Nanobody design against an AbiEii/AbiGii family nucleotidyl transferase

The target is a nucleotidyl transferase AbiEii/AbiGii toxin family protein from the Patescibacteria group.

Target sequence: MDLVSLLKIVKRRLDKSSISYMVSGGIAVSFWGFPRTTHDINIVIEAEEKDKNKIIKLFEKDFYISDEAVEEAIKNRFTFNVIDNKSGLKIDFWLIKRDAFGKSEFSRKIRRKMFCENIYIISPEDLILCRLIGFEETKSDRLLQDAKSILQTSKVNMDYVKNWAEKQGTLEILNKLLK

Starting nanobody (VHH), numbered sequentially along the chain: QVQLVESGGGLVQAGGSLRLSCAASGRYFRKMAMGWFRQAPGKEREIVGAIRYDGSKTYYADSVRGRVTISRDYAQNTVYLQMNSLKPEDTAVYYCAAATSFANFKKSIFFTNFYWGQGTQVTVSS

Predicted structure:
Amino acid sequence: MDLVSLLKIVKRRLDKSSISYMVSGGIAVSFWGFPRTTHDINIVIEAEEKDKNKIIKLFEKDFYISDEAVEEAIKNRFTFNVIDNKSGLKIDFWLIKRDAFGKSEFSRKIRRKMFCENIYIISPEDLILCRLIGFEETKSDRLLQDAKSILQTSKVNMDYVKNWAEKQGTLEILNKLLK
Amino acid sequence: QVQLVESGGGLVQAGGSLRLSCAASGRYFRKMAMGWFRQAPGKEREIVGAIRYDGSKTYYADSVRGRVTISRDYAQNTVYLQMNSLKPEDTAVYYCAAATSFANFKKSIFFTNFYWGQGTQVTVSS
Repeated sequence: MDLVSLLKIVKRRLDKSSISYMVSGGIAVSFWGFPRTTHDINIVIEAEEKDKNKIIKLFEKDFYISDEAVEEAIKNRFTFNVIDNKSGLKIDFWLIKRDAFGKSEFSRKIRRKMFCENIYIISPEDLILCRLIGFEETKSDRLLQDAKSILQTSKVNMDYVKNWAEKQGTLEILNKLLK
Repeated sequence: QVQLVESGGGLVQAGGSLRLSCAASGRYFRKMAMGWFRQAPGKEREIVGAIRYDGSKTYYADSVRGRVTISRDYAQNTVYLQMNSLKPEDTAVYYCAAATSFANFKKSIFFTNFYWGQGTQVTVSS
């Protein structure tokens, strides 16, 4: 099984269970910016404590999934991973943050045809913002390169990006990329 | 999402002590379980121990139980492995690891379930 086939399986299961989601991470960077190799799938979902058993049931038969990890992720609005037993490929599920940016980001997800499927994907603006936040914390050059790639390849609402970057303390990093 | 850099390895005599450090970067350190693995020449990578994101639980492999202590410093974003009463069989490359859940350290067989440092060599002479 390859990464694209895995993504299709996962999105179809989420749709069947009516779990709202959007694809982010390296797959989204390849869609909005320059394509690049990625080794896992990153998906943001909306879920509450009551959804825990439903999520576990979606994957427990053919994936590694931890009940404790799912419970902690939902409680802490964090992440849990799911690993395909056959391929060893990893899916990282992220819970929506309950702050203003998290709510805005998820409400702005975009439906696009990818790999012959209709898939919800993070907006290019919000992906830039996520990459800038990540760079501030890790100093990973790849995250800056991702943000620059999106800026070079996709049309973005720059007023929206600058407004959020100011609130998030990443405006100086953004301006450096624009020069 | 998290970068890990180990330090503190080196050569030590049997019966001695050594403290390994793992500097973590990224905004999620406070939410991640942290731990240590080791790999001796010709052997598989094995768990040494782990600590929950909030410090409330620790786990230690039987081979090191009573001789090692894992702690974390949230202000410095650092995890420590204090090793005492070192034996020649403790000679290995020691890897810092991070996971989204403490349970992954006890149950997961998938190394892709962890973020890894590059390792630091510990050599215990007899």

All structures and binding outcomes here are computed predictions, with no experimental measurement behind them.

Step 1. The binder takes three substitutions: Tyr28 to Leu in CDR1, and Phe102 to Trp and Thr112 to Ser in CDR3. Predicted binding is much weaker. In the starting design, Tyr28 rests against target Phe78 and Trp94, Thr112 hydrogen bonds with target Gly88 and Lys90, and Phe102 has no stable partner. The variant cannot be placed reliably on the target. Losing an aromatic ring beside two others is a plausible cause, but this step cannot separate the substitutions.

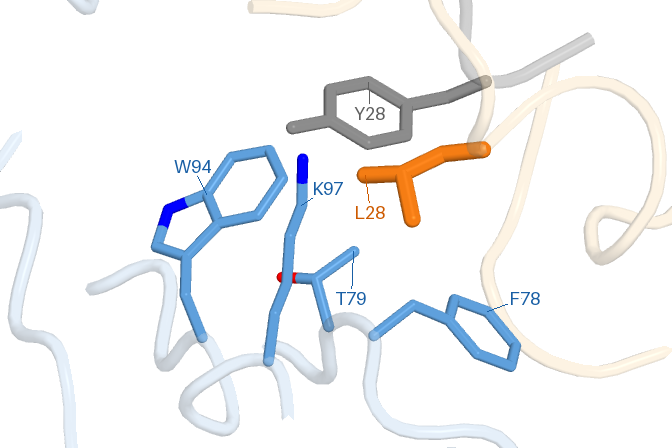
Binder Tyr28 to Leu, with the old side chain in gray, the new one in orange, and target Phe78, Thr79, Trp94 and Lys97 in blue. Throughout, dashed lines are the polar contacts of just the one model drawn; the description keeps to bonds found in a majority of the models.

Step 2. Gly26 to Lys and Lys31 to Tyr, both in the binder's CDR1, sharply reduce predicted binding. Gly26 originally grazes target Glu137 and Thr138. Lys31 hydrogen bonds to the backbone of target Asn76 and lies against Phe78, though close to the like charge of target Lys97. No dependable complex emerges to show which substitution does the harm, and the starting design stays.

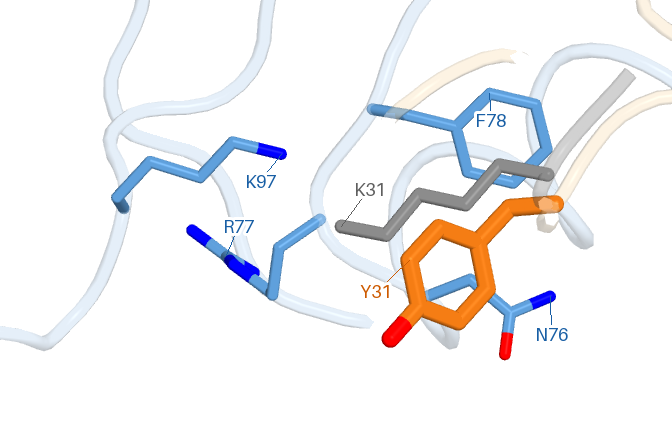
Binder Lys31 to Tyr beside target Asn76, Arg77, Phe78 and Lys97.

Step 3. With Thr100 to Pro in the binder's CDR3, predicted binding is stronger. Threonine contacts target Phe78 and Thr79, whereas proline keeps only Thr79. Elsewhere, binder Gln1 and Gln3 reach target Leu143 and Thr138, and binder Lys57 forms a salt bridge with target Glu68. Binder Asn104 and Phe110 lose target Tyr64, and binder Asn113 loses target Ile83. The spread of changes suggests that the nanobody settles differently. This becomes the best design so far.

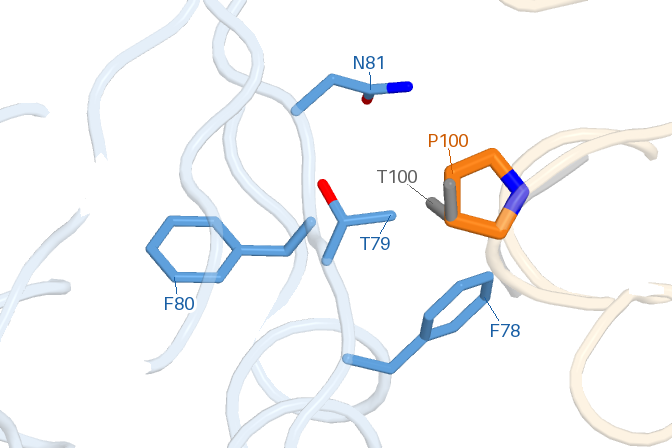
Binder Thr100 to Pro beside target Phe78, Thr79, Phe80 and Asn81.

Step 4. Binder Tyr28 to Leu, now alone, reduces predicted binding. The tyrosine lies against target Phe78 and Trp94, while the leucine variant has no trustworthy placement. Leucine is hydrophobic but shorter and not flat, so this aromatic patch probably needs more than a greasy side chain. Tyr28 is retained.

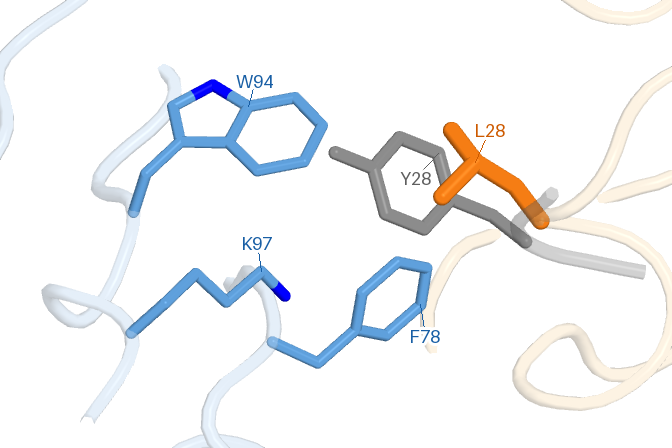
Binder Tyr28 to Leu with target Phe78, Trp94 and Lys97.

Step 5. Phe111 to Leu in the binder's CDR3 leaves predicted binding essentially unchanged. Neither side chain engages the target consistently, which may explain the tolerance. Binder Gln3 loses its contact with target Thr138, and binder Thr112 its backbone hydrogen bond to target Lys90, at no evident cost. The variant is set aside.

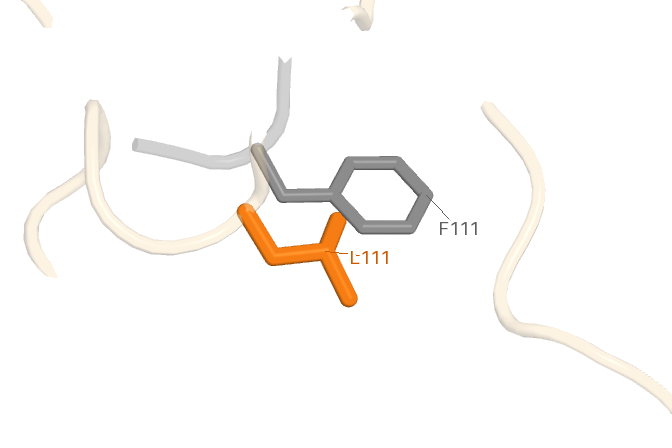
Binder Phe111 to Leu, with no target residue near enough to draw.

Step 6. After Thr112 to Ser in the binder's CDR3, predicted binding is about the same. Both residues make a backbone hydrogen bond to target Lys90, an interaction that should not need threonine's extra methyl group. The best design so far stands.

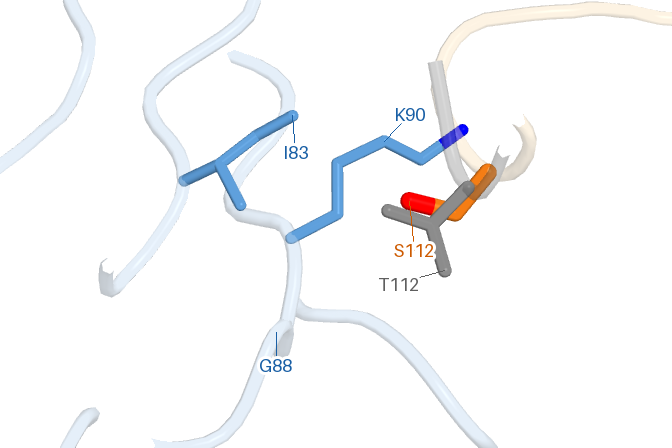
Binder Thr112 to Ser near target Ile83, Gly88 and Lys90.

Step 7. Pairing binder Gly26 to Tyr with Thr112 to Ser makes predicted binding far weaker. Beforehand, Gly26 brushes target Glu137 and Thr112 bonds to target Lys90; afterward, the binding mode is uncertain. Because Ser112 alone is neutral in this same design, Tyr26 is the likely cause. CDR1 may need glycine's small size or backbone freedom here, which would also fit Lys26 in step 2.

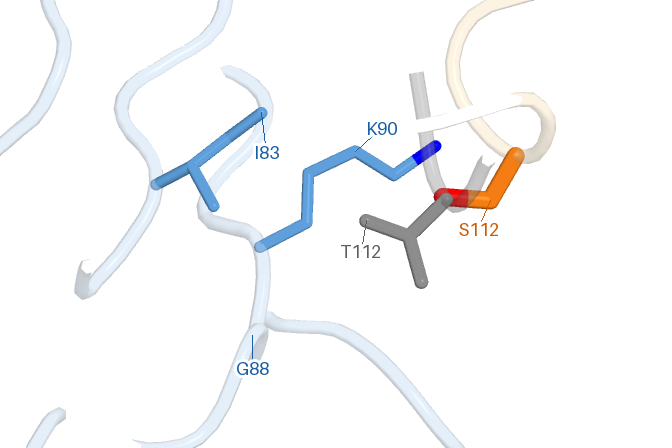
Binder Thr112 to Ser, shown with target Ile83, Gly88 and Lys90.

Step 8. Binder Pro100 to Ser brings no appreciable change in predicted binding. Serine sits against target Thr79 just as proline does. The gain in step 3 therefore seems to owe less to proline's rigid ring than to the removal of threonine, whose branched side chain may fit poorly here. Pro100 stays.

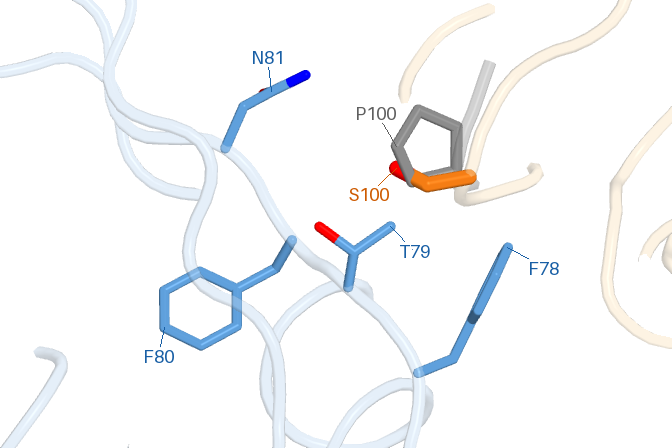
Binder Pro100 to Ser beside target Phe78, Thr79, Phe80 and Asn81.

Step 9. The binder receives Arg52 to Ser and Tyr53 to Ser in CDR2, plus Ser101 to Thr in CDR3, and predicted binding is greatly reduced. Target Glu72, on a helix, originally takes a salt bridge from binder Arg52 and a hydrogen bond from binder Ser101. That serine also contacts target Ala69, while Tyr53 skims target Asn76. The variant finds no reliable position. Disturbing both partners of the glutamate is a reasonable explanation, though no substitution is isolated.

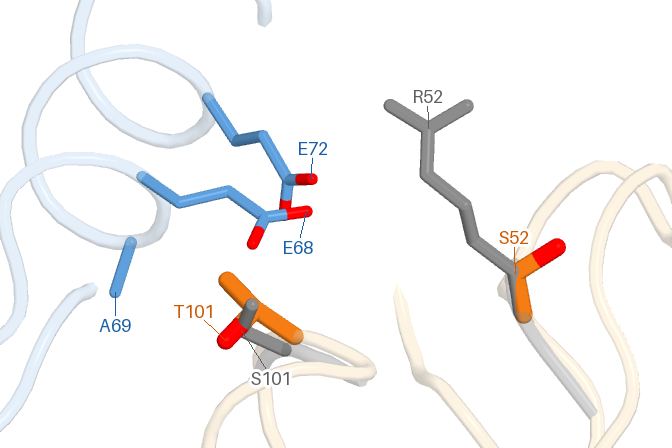
Binder Ser101 to Thr and Arg52 to Ser, overlaid on the earlier pose with target Glu68, Ala69 and Glu72.

Step 10. Binder Lys31 to Tyr by itself leaves predicted binding about level. Tyrosine lies against target Asn76 and Phe78, giving up the hydrogen bond to the Asn76 backbone but removing the like charge near target Lys97. Binder Tyr53 gains contact with target Glu72, and binder Lys106 a salt bridge with target Glu68. Gains and losses may cancel, and Lys31 is kept. This tolerance points toward Lys26 as the problem in step 2.

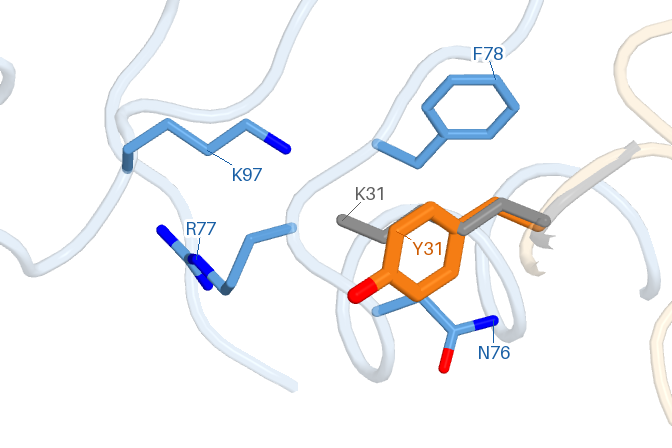
Binder Lys31 to Tyr among target Asn76, Arg77, Phe78 and Lys97.

Step 11. Phe102 to Trp, Asn104 to Tyr and Phe111 to Leu, all in the binder's CDR3, together improve predicted binding. Asn104 offers only a hydrogen bond to target Asn81, whereas Tyr104 nestles against target Tyr64, Ala69 and Asn81 and bonds to the Asn81 backbone. Trp102 just reaches target Glu68 and Glu72, where phenylalanine has no stable contact, and position 111 remains unengaged. Binder Lys106 pairs with target Glu68, and binder Phe110 regains target Tyr64. Tyrosine's broad ring and polar tip offer an appealing explanation, but its share is not isolated. All three substitutions carry forward.

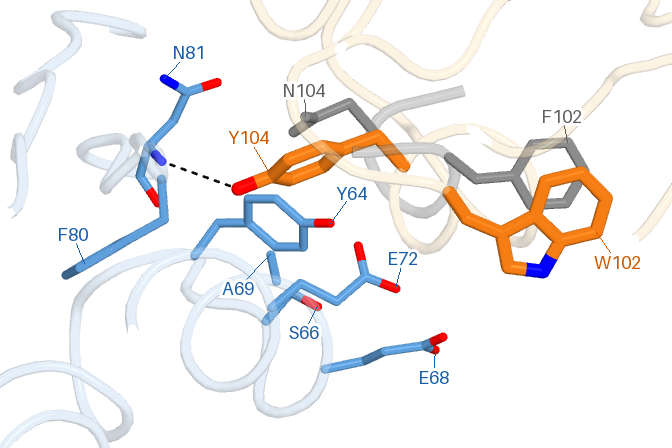
Binder Asn104 to Tyr and Phe102 to Trp with target residues including Tyr64, Glu68, Ala69, Glu72 and Asn81.

Step 12. With Arg30 to Ser in the binder's CDR1, predicted binding is effectively unchanged. Neither residue holds a contact with the target, so the long charged side chain appears dispensable. The substitution is not adopted.

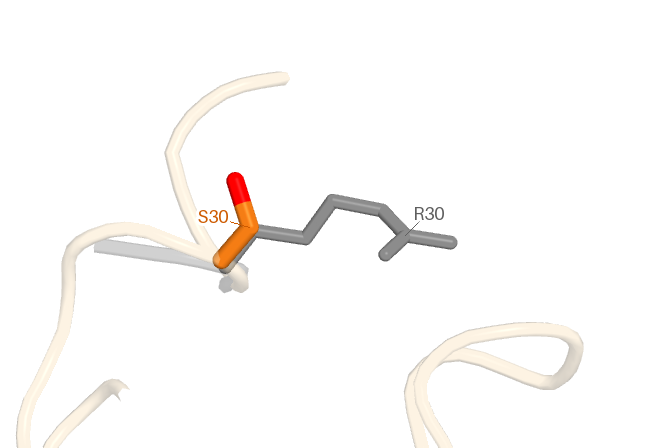
Binder Arg30 to Ser, with no target residue within drawing range.

Step 13. Binder Tyr28 to Leu, combined with Lys107 to Asn in CDR3, gives weaker predicted binding. Leu28 keeps target Phe78 but no longer reaches Trp94, while position 107 only grazes target Tyr64 with either residue. Together with step 4, this suggests that the leucine accounts for the loss.

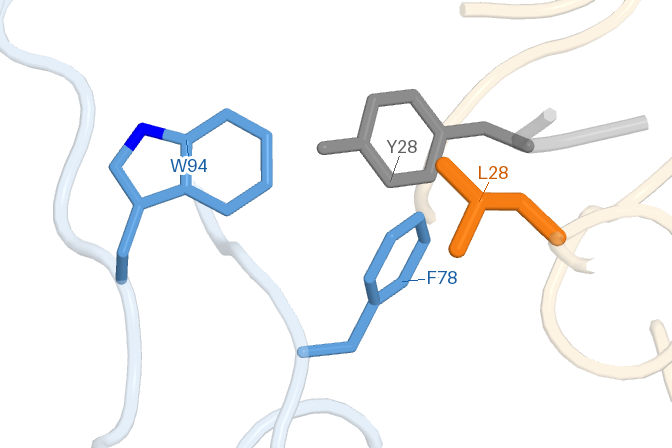
Binder Tyr28 to Leu beside target Phe78 and Trp94.

Step 14. Tyr28 to Leu comes with Met34 to Val, also in the binder's CDR1, and predicted binding is again reduced. This time leucine touches both target Phe78 and Trp94, as tyrosine does, and position 34 has no regular target contact before or after. The contacts alone do not explain the result, although every variant carrying Leu28 fares worse.

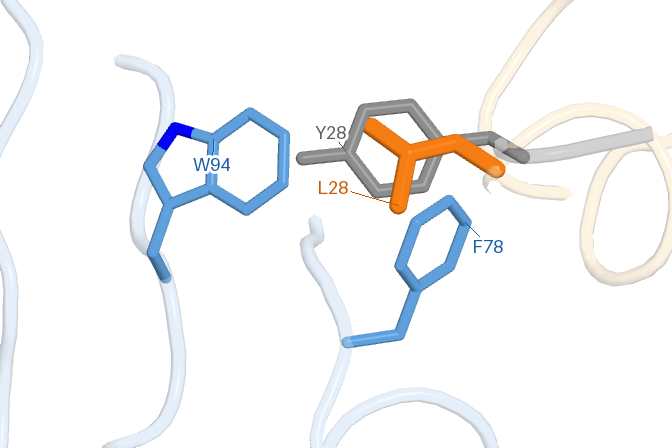
Target Phe78 and Trp94 with binder Tyr28 to Leu.

Step 15. Ala33 to Gly in the binder's CDR1 joins Thr112 to Ser, and predicted binding is stronger. Position 33 has no stable target contact in either form, and Ser112 gives up threonine's faint touches on target Ile83, Gly88 and Lys90. The gains lie elsewhere: binder Lys31 settles against target Asn76, and binder Tyr53 against target Glu72. Smaller residues may let the loops seat more closely. Ser112 is neutral in step 6, which hints at Gly33, but the surrounding design has since changed. Both enter the best design so far.

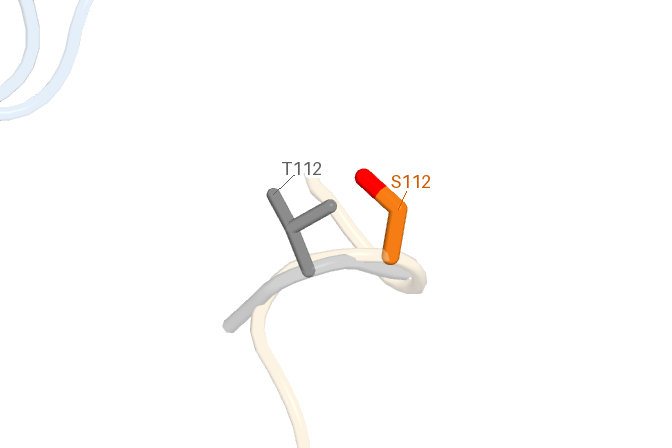
Binder Thr112 to Ser, with the old binder overlaid on the new pose and no target residue near enough to draw.

Step 16. Binder Tyr28 to His, Ser101 to Gly and Ala103 to Ser make predicted binding much weaker. Each original residue has a partner: Tyr28 meets target Phe78, Ser101 contacts target Ala69 and hydrogen bonds to Glu72, and Ala103 rests on target Glu68. The variant yields no convincing complex. Glycine removes a hydroxyl and loosens CDR3, while histidine offers a smaller, more polar ring, so several effects may combine.

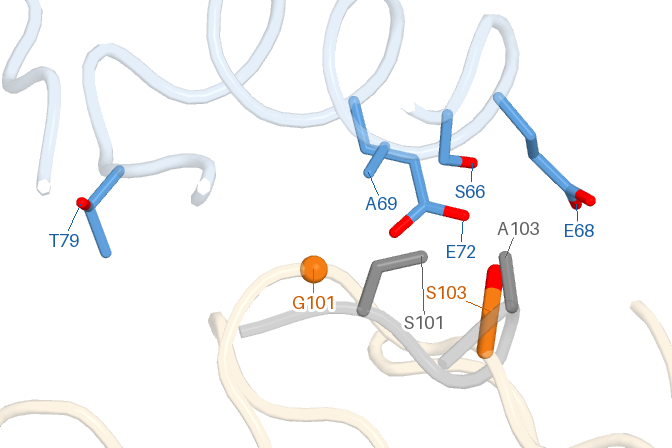
Binder Ala103 to Ser and Ser101 to Gly, overlaid on the earlier pose with target Ser66, Glu68, Ala69, Glu72 and Thr79.

Step 17. Following Phe110 to Ser in the binder's CDR3, predicted binding is roughly unchanged. Phenylalanine leans on target Ile83, and serine makes no lasting contact in its place. This hydrophobic contact apparently contributes little. The design keeps Phe110.

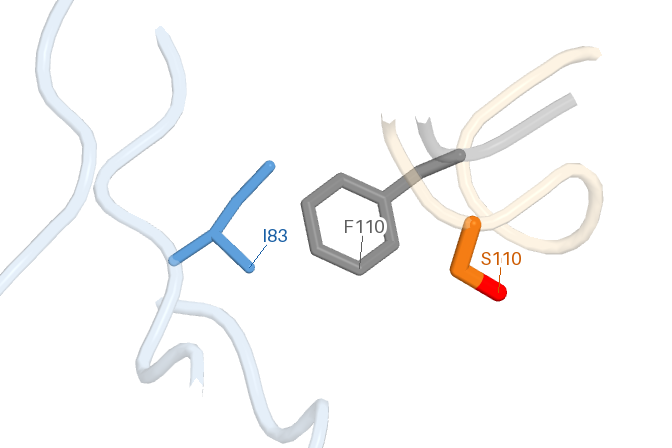
Binder Phe110 to Ser near target Ile83.

Step 18. Binder Arg52 to Phe and Tyr104 to Lys reduce predicted binding severely. Phenylalanine cannot replace the salt bridge with target Glu72. Lysine puts a flexible, charged chain where tyrosine fits against target Tyr64, Ala69 and Asn81 and bonds to the Asn81 backbone. The variant's placement is unresolved, and either substitution, or both, could be responsible.

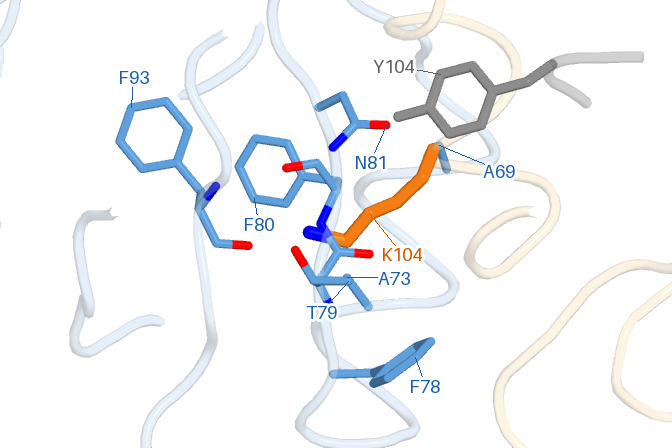
Binder Tyr104 to Lys, overlaid on the earlier pose with target residues including Ala69, Phe80 and Asn81.

The overall best design comes from step 15, with a confidently modelled interface and much stronger predicted binding than the start. It carries Ala33 to Gly, Thr100 to Pro, Phe102 to Trp, Asn104 to Tyr, Phe111 to Leu and Thr112 to Ser.

Final sequence: QVQLVESGGGLVQAGGSLRLSCAASGRYFRKMGMGWFRQAPGKEREIVGAIRYDGSKTYYADSVRGRVTISRDYAQNTVYLQMNSLKPEDTAVYYCAAAPSWAYFKKSIFLSNFYWGQGTQVTVSS

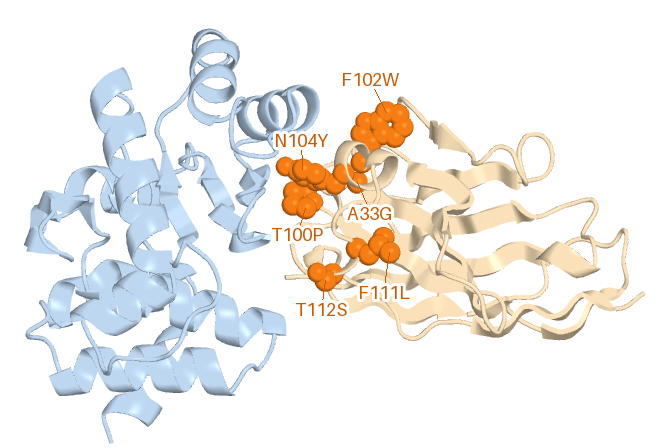
The whole final complex, with the target in pale blue, the binder in pale orange and side chains that differ from the start as orange spheres.

The predictions favor a binder that offers polar partners to the target's acidic helix and aromatic rings to the surfaces beside it. Binder Arg52 and Ser101 supply a positive charge and a hydrogen bond to target Glu72, with binder Tyr53 alongside. In the final model, binder Trp102 hydrogen bonds to target Glu68, and the small binder Ala103 rests on the same residue. Binder Tyr104 spans target Tyr64, Ala69 and Asn81. Support for these positions comes from contacts and combined substitutions, so their individual weights remain uncertain. Binder Tyr28 is more directly supported, and covers target Phe78 together with binder Lys31 and Met32. Binder Arg27, never varied, adds a salt bridge to target Glu137.

Within the binder's loops, the predictions favor glycine at 26, proline or serine over threonine at 100, and Gly33 together with Ser112. Positions 30, 31, 110 and 111 tolerate the substitutions tried. The models argue against leucine at 28, large side chains at 26, and combinations that remove the partners of target Glu72 or the ring at binder position 104.